A phenylalanine on a helix, flanked by alanines and leucines, is the landmark of this site: an aromatic ring in a mostly apolar patch. It belongs to TusC, a subunit of a bacterial sulfurtransferase complex, here from Motilimonas. The binder is a nanobody, a single antibody domain that grips with three loops, CDR1 to CDR3. All structures and all verdicts on binding here came from computation; no measurement has confirmed them.

Target sequence: MKLAILNTQAPHGNANARESLDAVLALSAFTEQLTVLFSGDGVYQLQPNQQPQAIMQRHIEPMFKLLDLYDVESVFVSLEDCQQRHLDPTQLAIPVTALSASDFNQVLQQQQYLIKF

Starting nanobody sequence: DVQLVESGGGLVQPGGSLRLSCAASGDTFGIILTGWYRQAPGKQRELVATISDDDKTNYADSVKGRFTISRDNAKNTVYLQMNSLRPEDTAVYYCNAYSRRRLGEIEAYWGQGTLVTVSS

Co-folded model of the target and the binder:
Amino acid sequence: MKLAILNTQAPHGNANARESLDAVLALSAFTEQLTVLFSGDGVYQLQPNQQPQAIMQRHIEPMFKLLDLYDVESVFVSLEDCQQRHLDPTQLAIPVTALSASDFNQVLQQQQYLIKF
Amino acid sequence: DVQLVESGGGLVQPGGSLRLSCAASGDTFGIILTGWYRQAPGKQRELVATISDDDKTNYADSVKGRFTISRDNAKNTVYLQMNSLRPEDTAVYYCNAYSRRRLGEIEAYWGQGTLVTVSS
């Protein structure tokens, strides 16, 4: 099953970012073809140097460890959305592949299922 | 929509057992994965166990050998049997399900949680 988790919202409180981590935890064992994507305001979840006192700032490190544990290599971010928000995709908190708008859409179109946060 | 209702939480001594239930209602035909999460005070929520619609199970390392997830399709209920409980198992336990809503769309549903206290 080709399944995508799409993160579209900024890290406001713990709800959306935590639910995306919960989904990675559950769905990485359910399917071997998991793709994790960041677009829109979701790219702010990848910002480095967030202070550890914010619980949502810490969700990215556990997510990376989980993605590494299950060999999830398909972790993508929208290059356009990073540029519009003045984020450098080479300086993000976890390893991600920056995709053009057309490549990002093509990855989404190849998925059988999508869950959006 | 899917509604999830947890039950079976309570106070138990270390080494004891509890059985949690997660009853699903509503549009349950689309459910592909049901799981249990837990959150202790001041900690991040963590996955405990999952069961797929074809009965494939997965467990967190911290609970393997002690907890068992199972499903009764006639009752639309998923169970978490918790044995050899430890004080560090104290948490609010949440039931969660991922369900198909439309072609190509999956949505997550959550219960309200049930408290498990393991007191030494």

Residues were numbered sequentially along each chain, not by an antibody scheme. The landmark was the target's Phe30. In the starting model, the binder's Ile32 and Leu33 (CDR1) and Ser52 (CDR2) all rested on it. Nearby, the binder's Arg45 formed a salt bridge with the target's Asp22. CDR3 ran beside a target strand, where the binder's Gly104 and Ile106 shared backbone hydrogen bonds with Leu114. Each variant below was built on the reference, the best design so far, and replaced it only if predicted to bind better.

The first variant combined two substitutions, Ile32 to Phe and Ala108 to Leu. Ile32 had touched the target's Phe30, while Ala108, late in CDR3, had only grazed Ile115. Computed for Ile32 to Phe with Ala108 to Leu: far tighter binding to the target. This variant became the reference. Phe32 now reached the target's Met1, Leu27 and Phe30, and Leu108 met Phe117. Three side-chain hydrogen bonds, from the binder's Tyr37, Tyr98 and Arg100, disappeared, so the added apolar contact probably outweighed them.

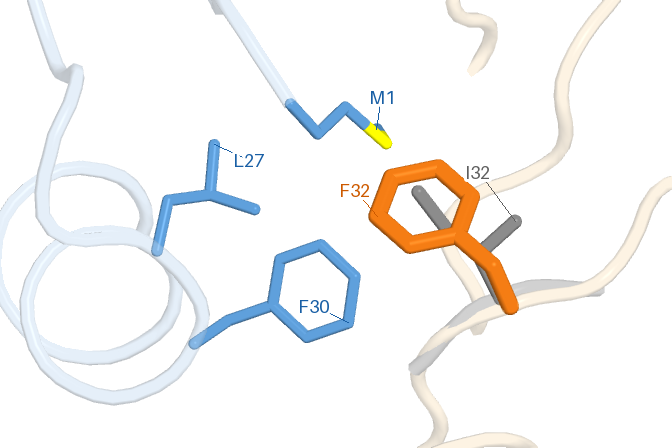
Ile32 to Phe, with the old side chain in gray, the new one in orange and the target's Met1, Leu27 and Phe30 in blue. Throughout, dashed lines are the polar contacts of just the one model drawn; the description keeps to bonds found in a majority of the models.

The next variant carried Phe32 to Ile, Ser52 to Phe and Arg100 to Gln. Phe32 had covered the target's Met1, Leu27 and Phe30; Ser52 had touched Phe30, and Arg100 had lain along Tyr113. What this variant was predicted to do to binding, relative to the reference, was reduce it severely. The model gave no trustworthy placement, so no new contacts can be read. Giving up the ring at position 32 may have contributed, but the three changes cannot be separated.

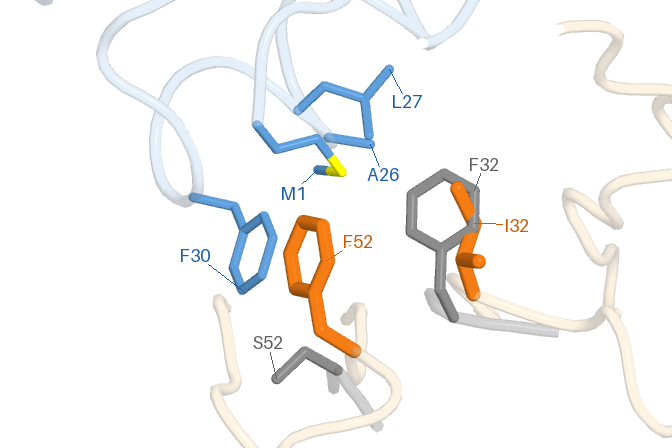
Phe32 to Ile and Ser52 to Phe, near the target's Met1, Ala26, Leu27 and Phe30.

Asn58 to Pro and Leu108 to Thr followed. Asn58, in CDR2, had rested on the target's Ala29, and Leu108 on Phe117. Together in the binder, these substitutions were predicted to produce plainly looser binding than the reference. Pro58 kept Ala29, but Thr108 traded Phe117 for Ile115. Threonine is smaller and more polar than leucine, which probably made it a poorer partner for this apolar surface.

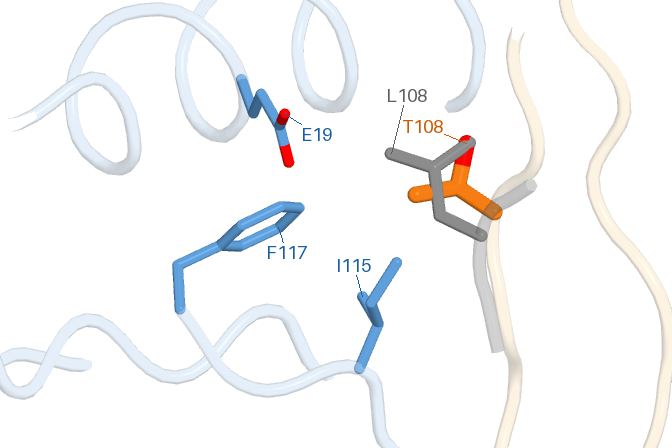
Leu108 to Thr, near the target's Glu19, Ile115 and Phe117.

Two neighbours in CDR3 changed next: Glu105 to Lys and Ile106 to Thr. Glu105 had made only slight contact with the target's Tyr113 and Leu114. Ile106 had lain against Leu3, Tyr113, Leu114 and Ile115 while sharing backbone hydrogen bonds with Leu114. Due to this pair, the interaction was predicted to be badly undermined. Thr106 kept the backbone bonds but, of its side-chain contacts, only Ile115. A more polar side chain among apolar neighbours is a likely part of the cause.

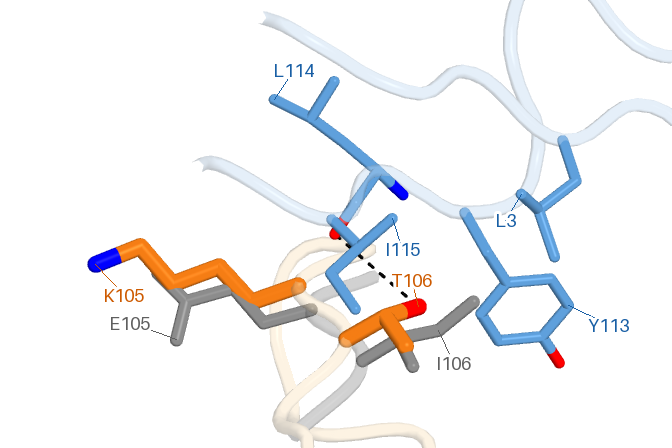
Ile106 to Thr and Glu105 to Lys, near the target's Leu3, Tyr113, Leu114 and Ile115.

The following variant joined Thr50 to Val, Gly104 to Phe and Ile106 to Leu. Thr50, in CDR2, had lightly touched the target's Ala26; Gly104 had bonded through its backbone to Leu114, and Ile106 had its broad set of strand contacts. Computed for this trio: plainly weaker binding to the target. Val50 met Ala26 more fully, and both backbone links to Leu114 survived, but Leu106 kept side-chain contact only with Tyr113. Apolar character alone was apparently not enough at 106; shape may matter too.

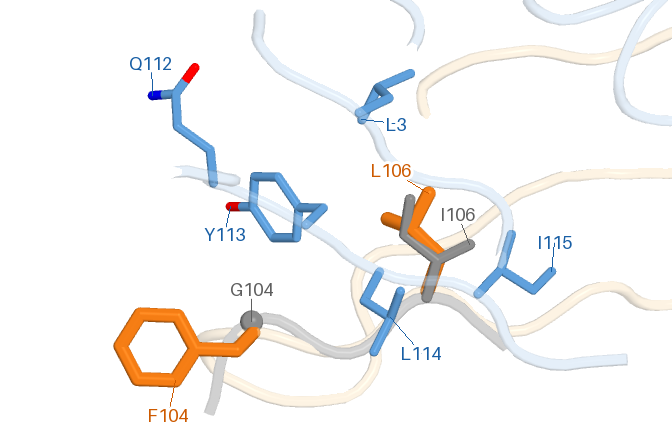
Ile106 to Leu and Gly104 to Phe, near the target's Leu3, Gln112, Tyr113, Leu114 and Ile115.

Leu33 to Met, Asn58 to Tyr and Leu108 to Tyr were then combined. Leu33 had touched the target's Ala26 and Phe30, Asn58 had touched Ala29, and Leu108 had touched Phe117. What the variant was predicted to do to binding, relative to the reference, was reduce it plainly. Yet Met33 added Leu27, and Tyr108 kept Phe117 while gaining Ile115 and a hydrogen bond to Glu19. Only Tyr58 lost ground, exchanging Ala29 for faint contact with Leu25 and Tyr70. The contacts do not explain the result.

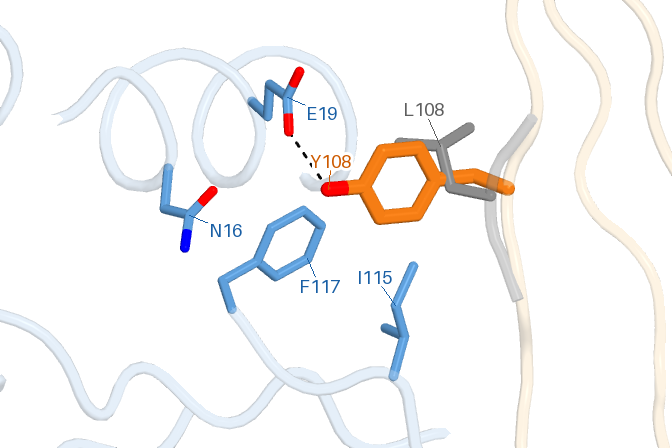
Leu108 to Tyr, near the target's Asn16, Glu19, Ile115 and Phe117.

Another variant held Thr50 to Asn, Arg101 to Ser and Leu108 to Ile. Thr50 had grazed the target's Ala26, Arg101 had no lasting contact, and Leu108 had rested on Phe117. Together in the binder, these substitutions were predicted to produce far looser binding than the reference. Ile108 still met Phe117, and Asn50 now touched Phe30, but the binder's Phe32 lost its own contact with Phe30. Placing a polar asparagine beside that ring may have been unfavourable.

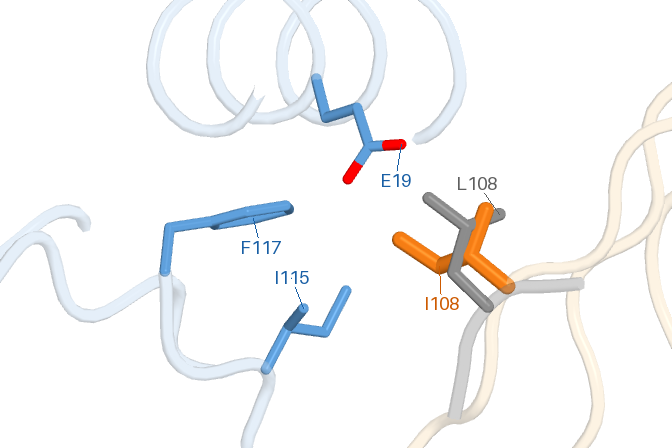
Leu108 to Ile, near the target's Glu19, Ile115 and Phe117.

Three CDR3 substitutions came next: Tyr98 to Phe, Arg100 to Ser and Gly104 to Leu. Tyr98 had touched the target's Ala23 and Ile115, Arg100 had touched Tyr113, and Gly104 had its backbone bond to Leu114. Due to these changes, the interaction was predicted to be plainly undermined. Phe98 nevertheless spread over Ala23, Ala26, Leu27 and Ile115; Ser100 kept Tyr113, and Leu104 added Gln112 without losing the backbone bond. Nothing in these contacts accounts for the loss.

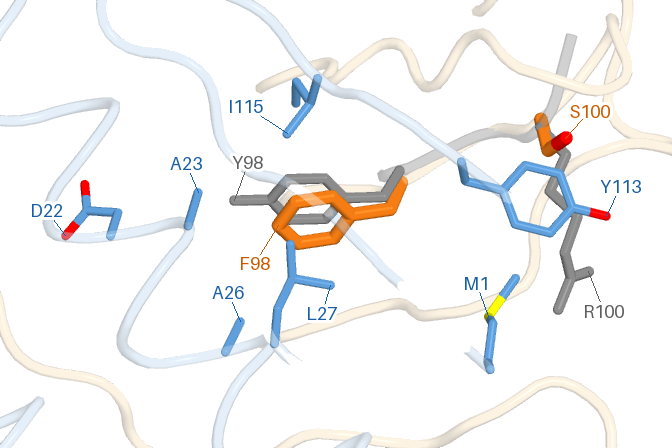
Tyr98 to Phe and Arg100 to Ser, near the target's Met1, Asp22, Ala23, Ala26, Leu27, Tyr113 and Ile115.

Leu33 to Trp was paired with Arg100 to Tyr. Leu33 had sat against the target's Ala26 and Phe30, and Arg100 against Tyr113. Computed for this pair: far weaker binding to the target. No reliable arrangement emerged, so the new contacts are unknown. Tryptophan is much larger than leucine, and position 33 may lack room for it.

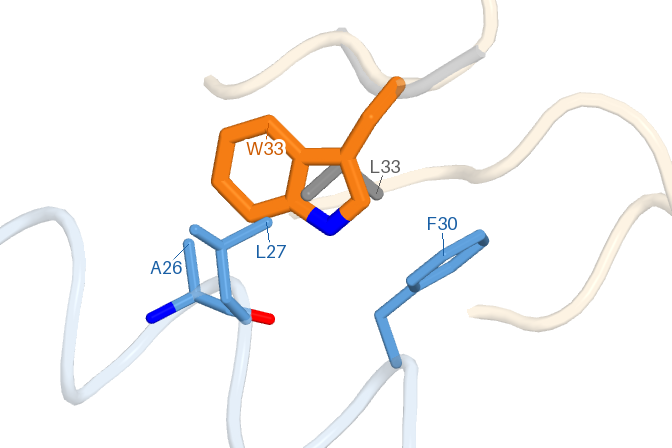
Leu33 to Trp, laid onto the earlier design's pose, near the target's Ala26, Leu27 and Phe30.

Ser52 to Phe appeared again, now with Ile106 to Phe. Ser52 had touched the target's Phe30, and Ile106 had touched Leu3, Tyr113, Leu114 and Ile115 alongside its backbone bonds. What this variant was predicted to do to binding, relative to the reference, was reduce it severely. The binding position was again too uncertain to interpret. Two added rings may have been too bulky, though neither was tested alone.

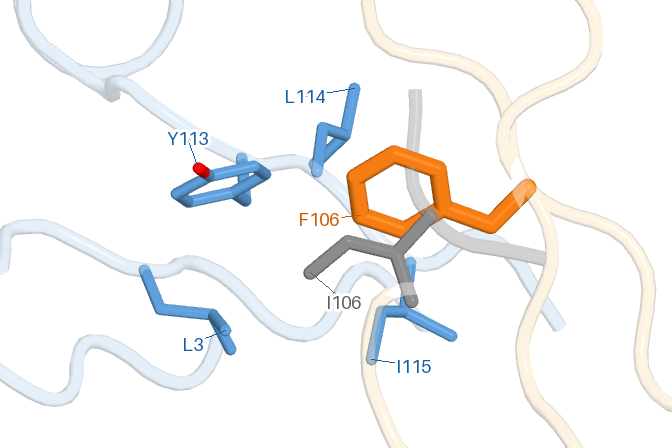
Ile106 to Phe, near the target's Leu3, Tyr113, Leu114 and Ile115.

Ser52 to Gly was joined by Leu108 to Gln. The old residues had touched the target's Phe30 and Phe117, respectively. Together in the binder, these substitutions were predicted to produce plainly looser binding than the reference. Gly52 only brushed Phe30, while Gln108 gained a hydrogen bond to Glu19 but gave up Phe117. The new polar contact probably did not repay the lost apolar one.

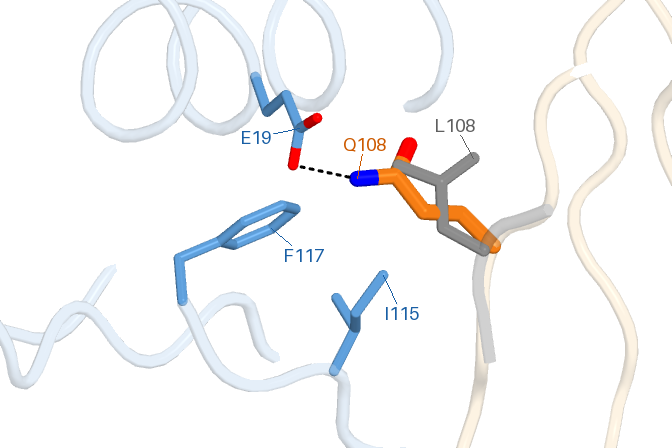
Leu108 to Gln, near the target's Glu19, Ile115 and Phe117.

Arg100 to Lys and Ile106 to Val formed the next variant. Arg100 had touched the target's Tyr113; Ile106 had touched Leu3, Tyr113, Leu114 and Ile115, with backbone bonds to Leu114. Due to this pair, the interaction was predicted to be plainly reinforced, and the variant became the reference. Lys100 kept Tyr113 and added Met1. Val106 gave up Leu3 but held its other contacts and the backbone bonds. Both substitutions preserved the residue's character, positive at 100 and apolar at 106, though the contacts do not show which one helped.

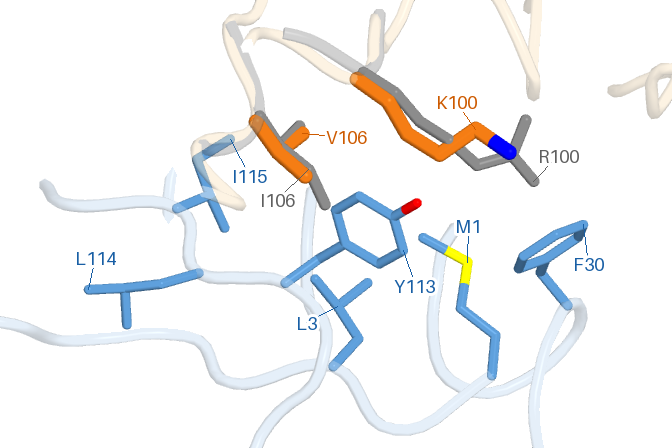
Ile106 to Val and Arg100 to Lys, near the target's Met1, Leu3, Phe30, Tyr113, Leu114 and Ile115.

Phe32 to Trp then met Lys56 to Phe. Phe32 had covered the target's Met1, Leu27 and Phe30, while Lys56, in CDR2, had lightly touched Ala29 and Phe30. Computed for this pair: far weaker binding to the target. Trp32 gained Leu3 but lost Phe30, which Phe56 now contacted instead. The binder's Tyr98 and Lys100 also lost contacts, with Leu27 and Met1. The larger ring at 32 may have disturbed its surroundings.

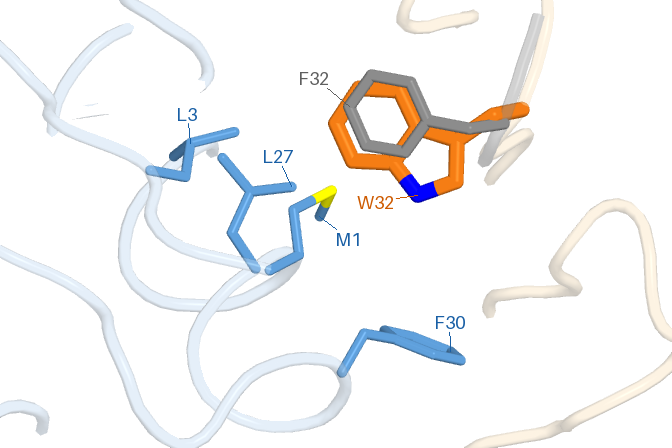
Phe32 to Trp, near the target's Met1, Leu3, Leu27 and Phe30.

The next variant brought Leu33 to Phe, Lys100 to Arg and Val106 to Thr. Leu33 had touched the target's Ala26 and Phe30, Lys100 had touched Met1 and Tyr113, and Val106 had touched Tyr113, Leu114 and Ile115. What the variant was predicted to do to binding, relative to the reference, was reduce it severely. The model could not settle the complex. Threonine is close to valine in size but more polar, so polarity at 106 is one plausible cause among three changes.

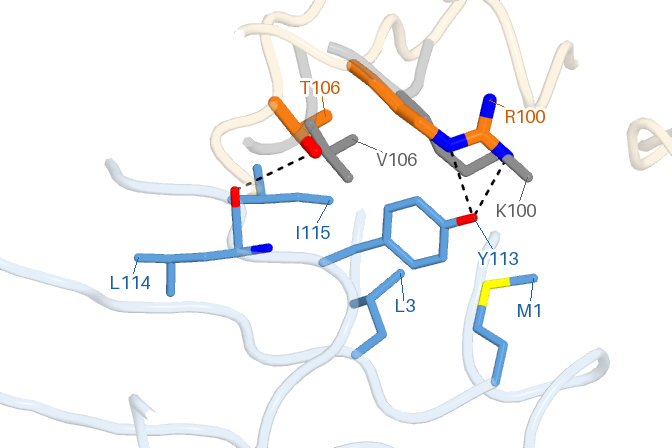
Val106 to Thr and Lys100 to Arg, near the target's Met1, Leu3, Tyr113, Leu114 and Ile115.

Leu33 to Tyr was combined with Ser52 to Thr. Both old residues had touched the target's Phe30, and Leu33 had also touched Ala26. Together in the binder, these substitutions were predicted to produce far looser binding than the reference. Once more the modelled placement was unreliable. Tyrosine is bulkier and more polar than leucine, a probable poor match for this apolar spot.

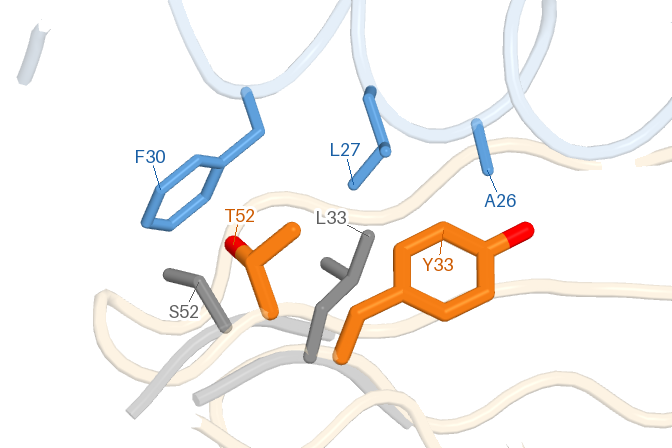
Leu33 to Tyr and Ser52 to Thr, near the target's Ala26, Leu27 and Phe30.

Tyr98 to Phe returned, this time with Arg102 to Pro and Glu105 to Tyr. Tyr98 had touched the target's Ala23, Leu27 and Ile115; Arg102 had no lasting contact, and Glu105 had barely met Leu114. Due to these three, the interaction was predicted to be plainly reinforced, and the variant became the reference. Phe98 added Ala26, and Tyr105 now lay against Leu114, while Pro102 still touched nothing. Replacing a charged side chain with an aromatic one beside Leu114 probably suited the surface, but no single change can claim the gain.

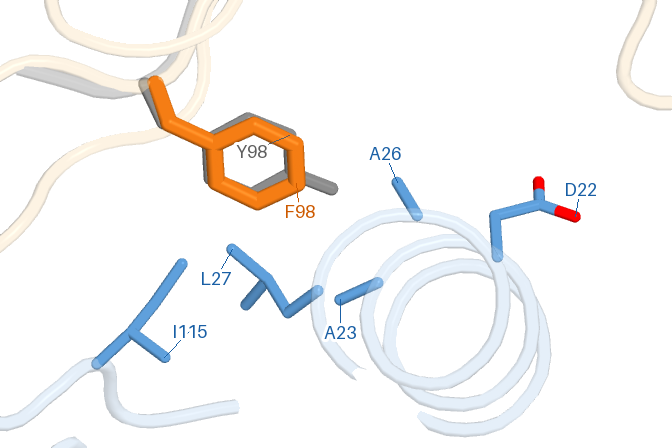
Tyr98 to Phe, near the target's Asp22, Ala23, Ala26, Leu27 and Ile115.

Phe32 to Leu was tried with Tyr105 to Trp. Phe32 had covered the target's Met1, Leu27 and Phe30, and Tyr105 had rested on Leu114. Computed for this pair: far weaker binding to the target. Leu32 kept only Phe30, Trp105 kept Leu114, and the binder's Lys100 lost Met1. Leucine has no ring with which to span the wider patch, a likely contributor.

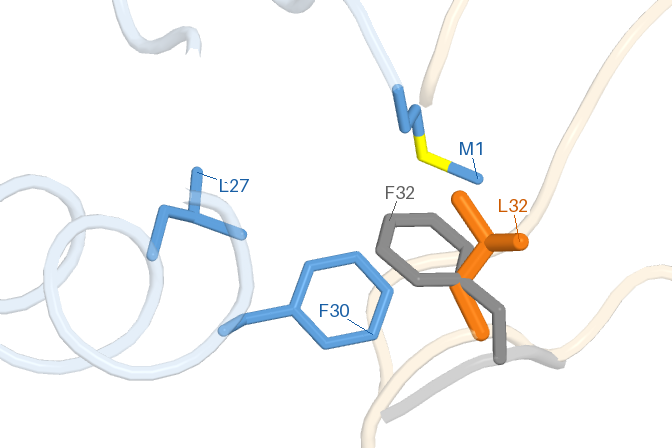
Phe32 to Leu, near the target's Met1, Leu27 and Phe30.

The best design overall was therefore the variant that introduced Phe98, Pro102 and Tyr105, on top of the earlier Phe32, Leu108, Lys100 and Val106. It was predicted to bind far better than the starting nanobody, with a confidently modelled interface.

Final nanobody sequence: DVQLVESGGGLVQPGGSLRLSCAASGDTFGIFLTGWYRQAPGKQRELVATISDDDKTNYADSVKGRFTISRDNAKNTVYLQMNSLRPEDTAVYYCNAFSKRPLGYVELYWGQGTLVTVSS

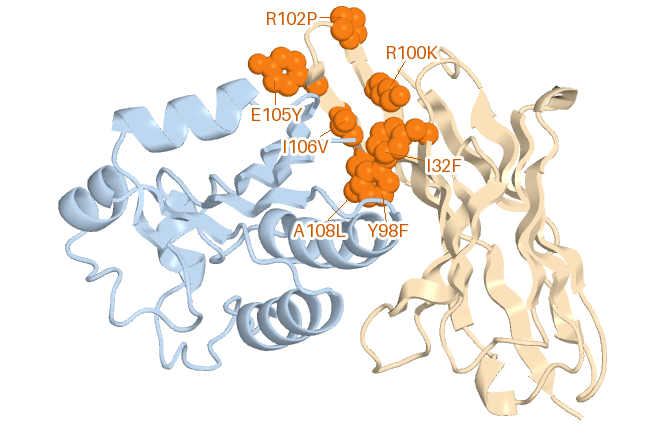
The whole final complex, with the target in pale blue, the binder in pale orange and the side chains that differ from the start as orange spheres.

What does this target want from a binder? The predictions favored apolar side chains of well-matched size around the target's Phe30. At binder position 32, phenylalanine spanned Met1, Leu27 and Phe30; variants with isoleucine, leucine or tryptophan there all fared far worse. Position 33 favored leucine: methionine came with a plain loss, and phenylalanine, tyrosine and tryptophan with large ones. Serine was best left at 52, where glycine, threonine and phenylalanine all accompanied losses.

Along the target's strand, position 106 favored a compact, branched apolar residue, valine or isoleucine, while threonine, leucine and phenylalanine appeared only in weaker variants. Position 108 favored leucine against Phe117. Threonine, glutamine, tyrosine and even isoleucine came with losses, so touching Phe117 was not sufficient. At 100, lysine was in the better designs, and losing the positive charge always coincided with a loss. Tyrosine at 105 accompanied a gain, whereas lysine and tryptophan accompanied large losses. Phenylalanine at 98 appeared in both a weaker and a stronger variant, so it is compatible with good predicted binding but not proven helpful.

The binder's Arg45, never changed, kept its salt bridge with the target's Asp22 in the final model, and Gly104 and Val106 kept their backbone bonds to Leu114. The predictions favor avoiding extra bulk at 33 and 52, polar side chains at 106 and 108, and new hydrogen bonds bought with apolar contact. Because every variant changed at least two residues, these are preferences to test one at a time, not settled rules.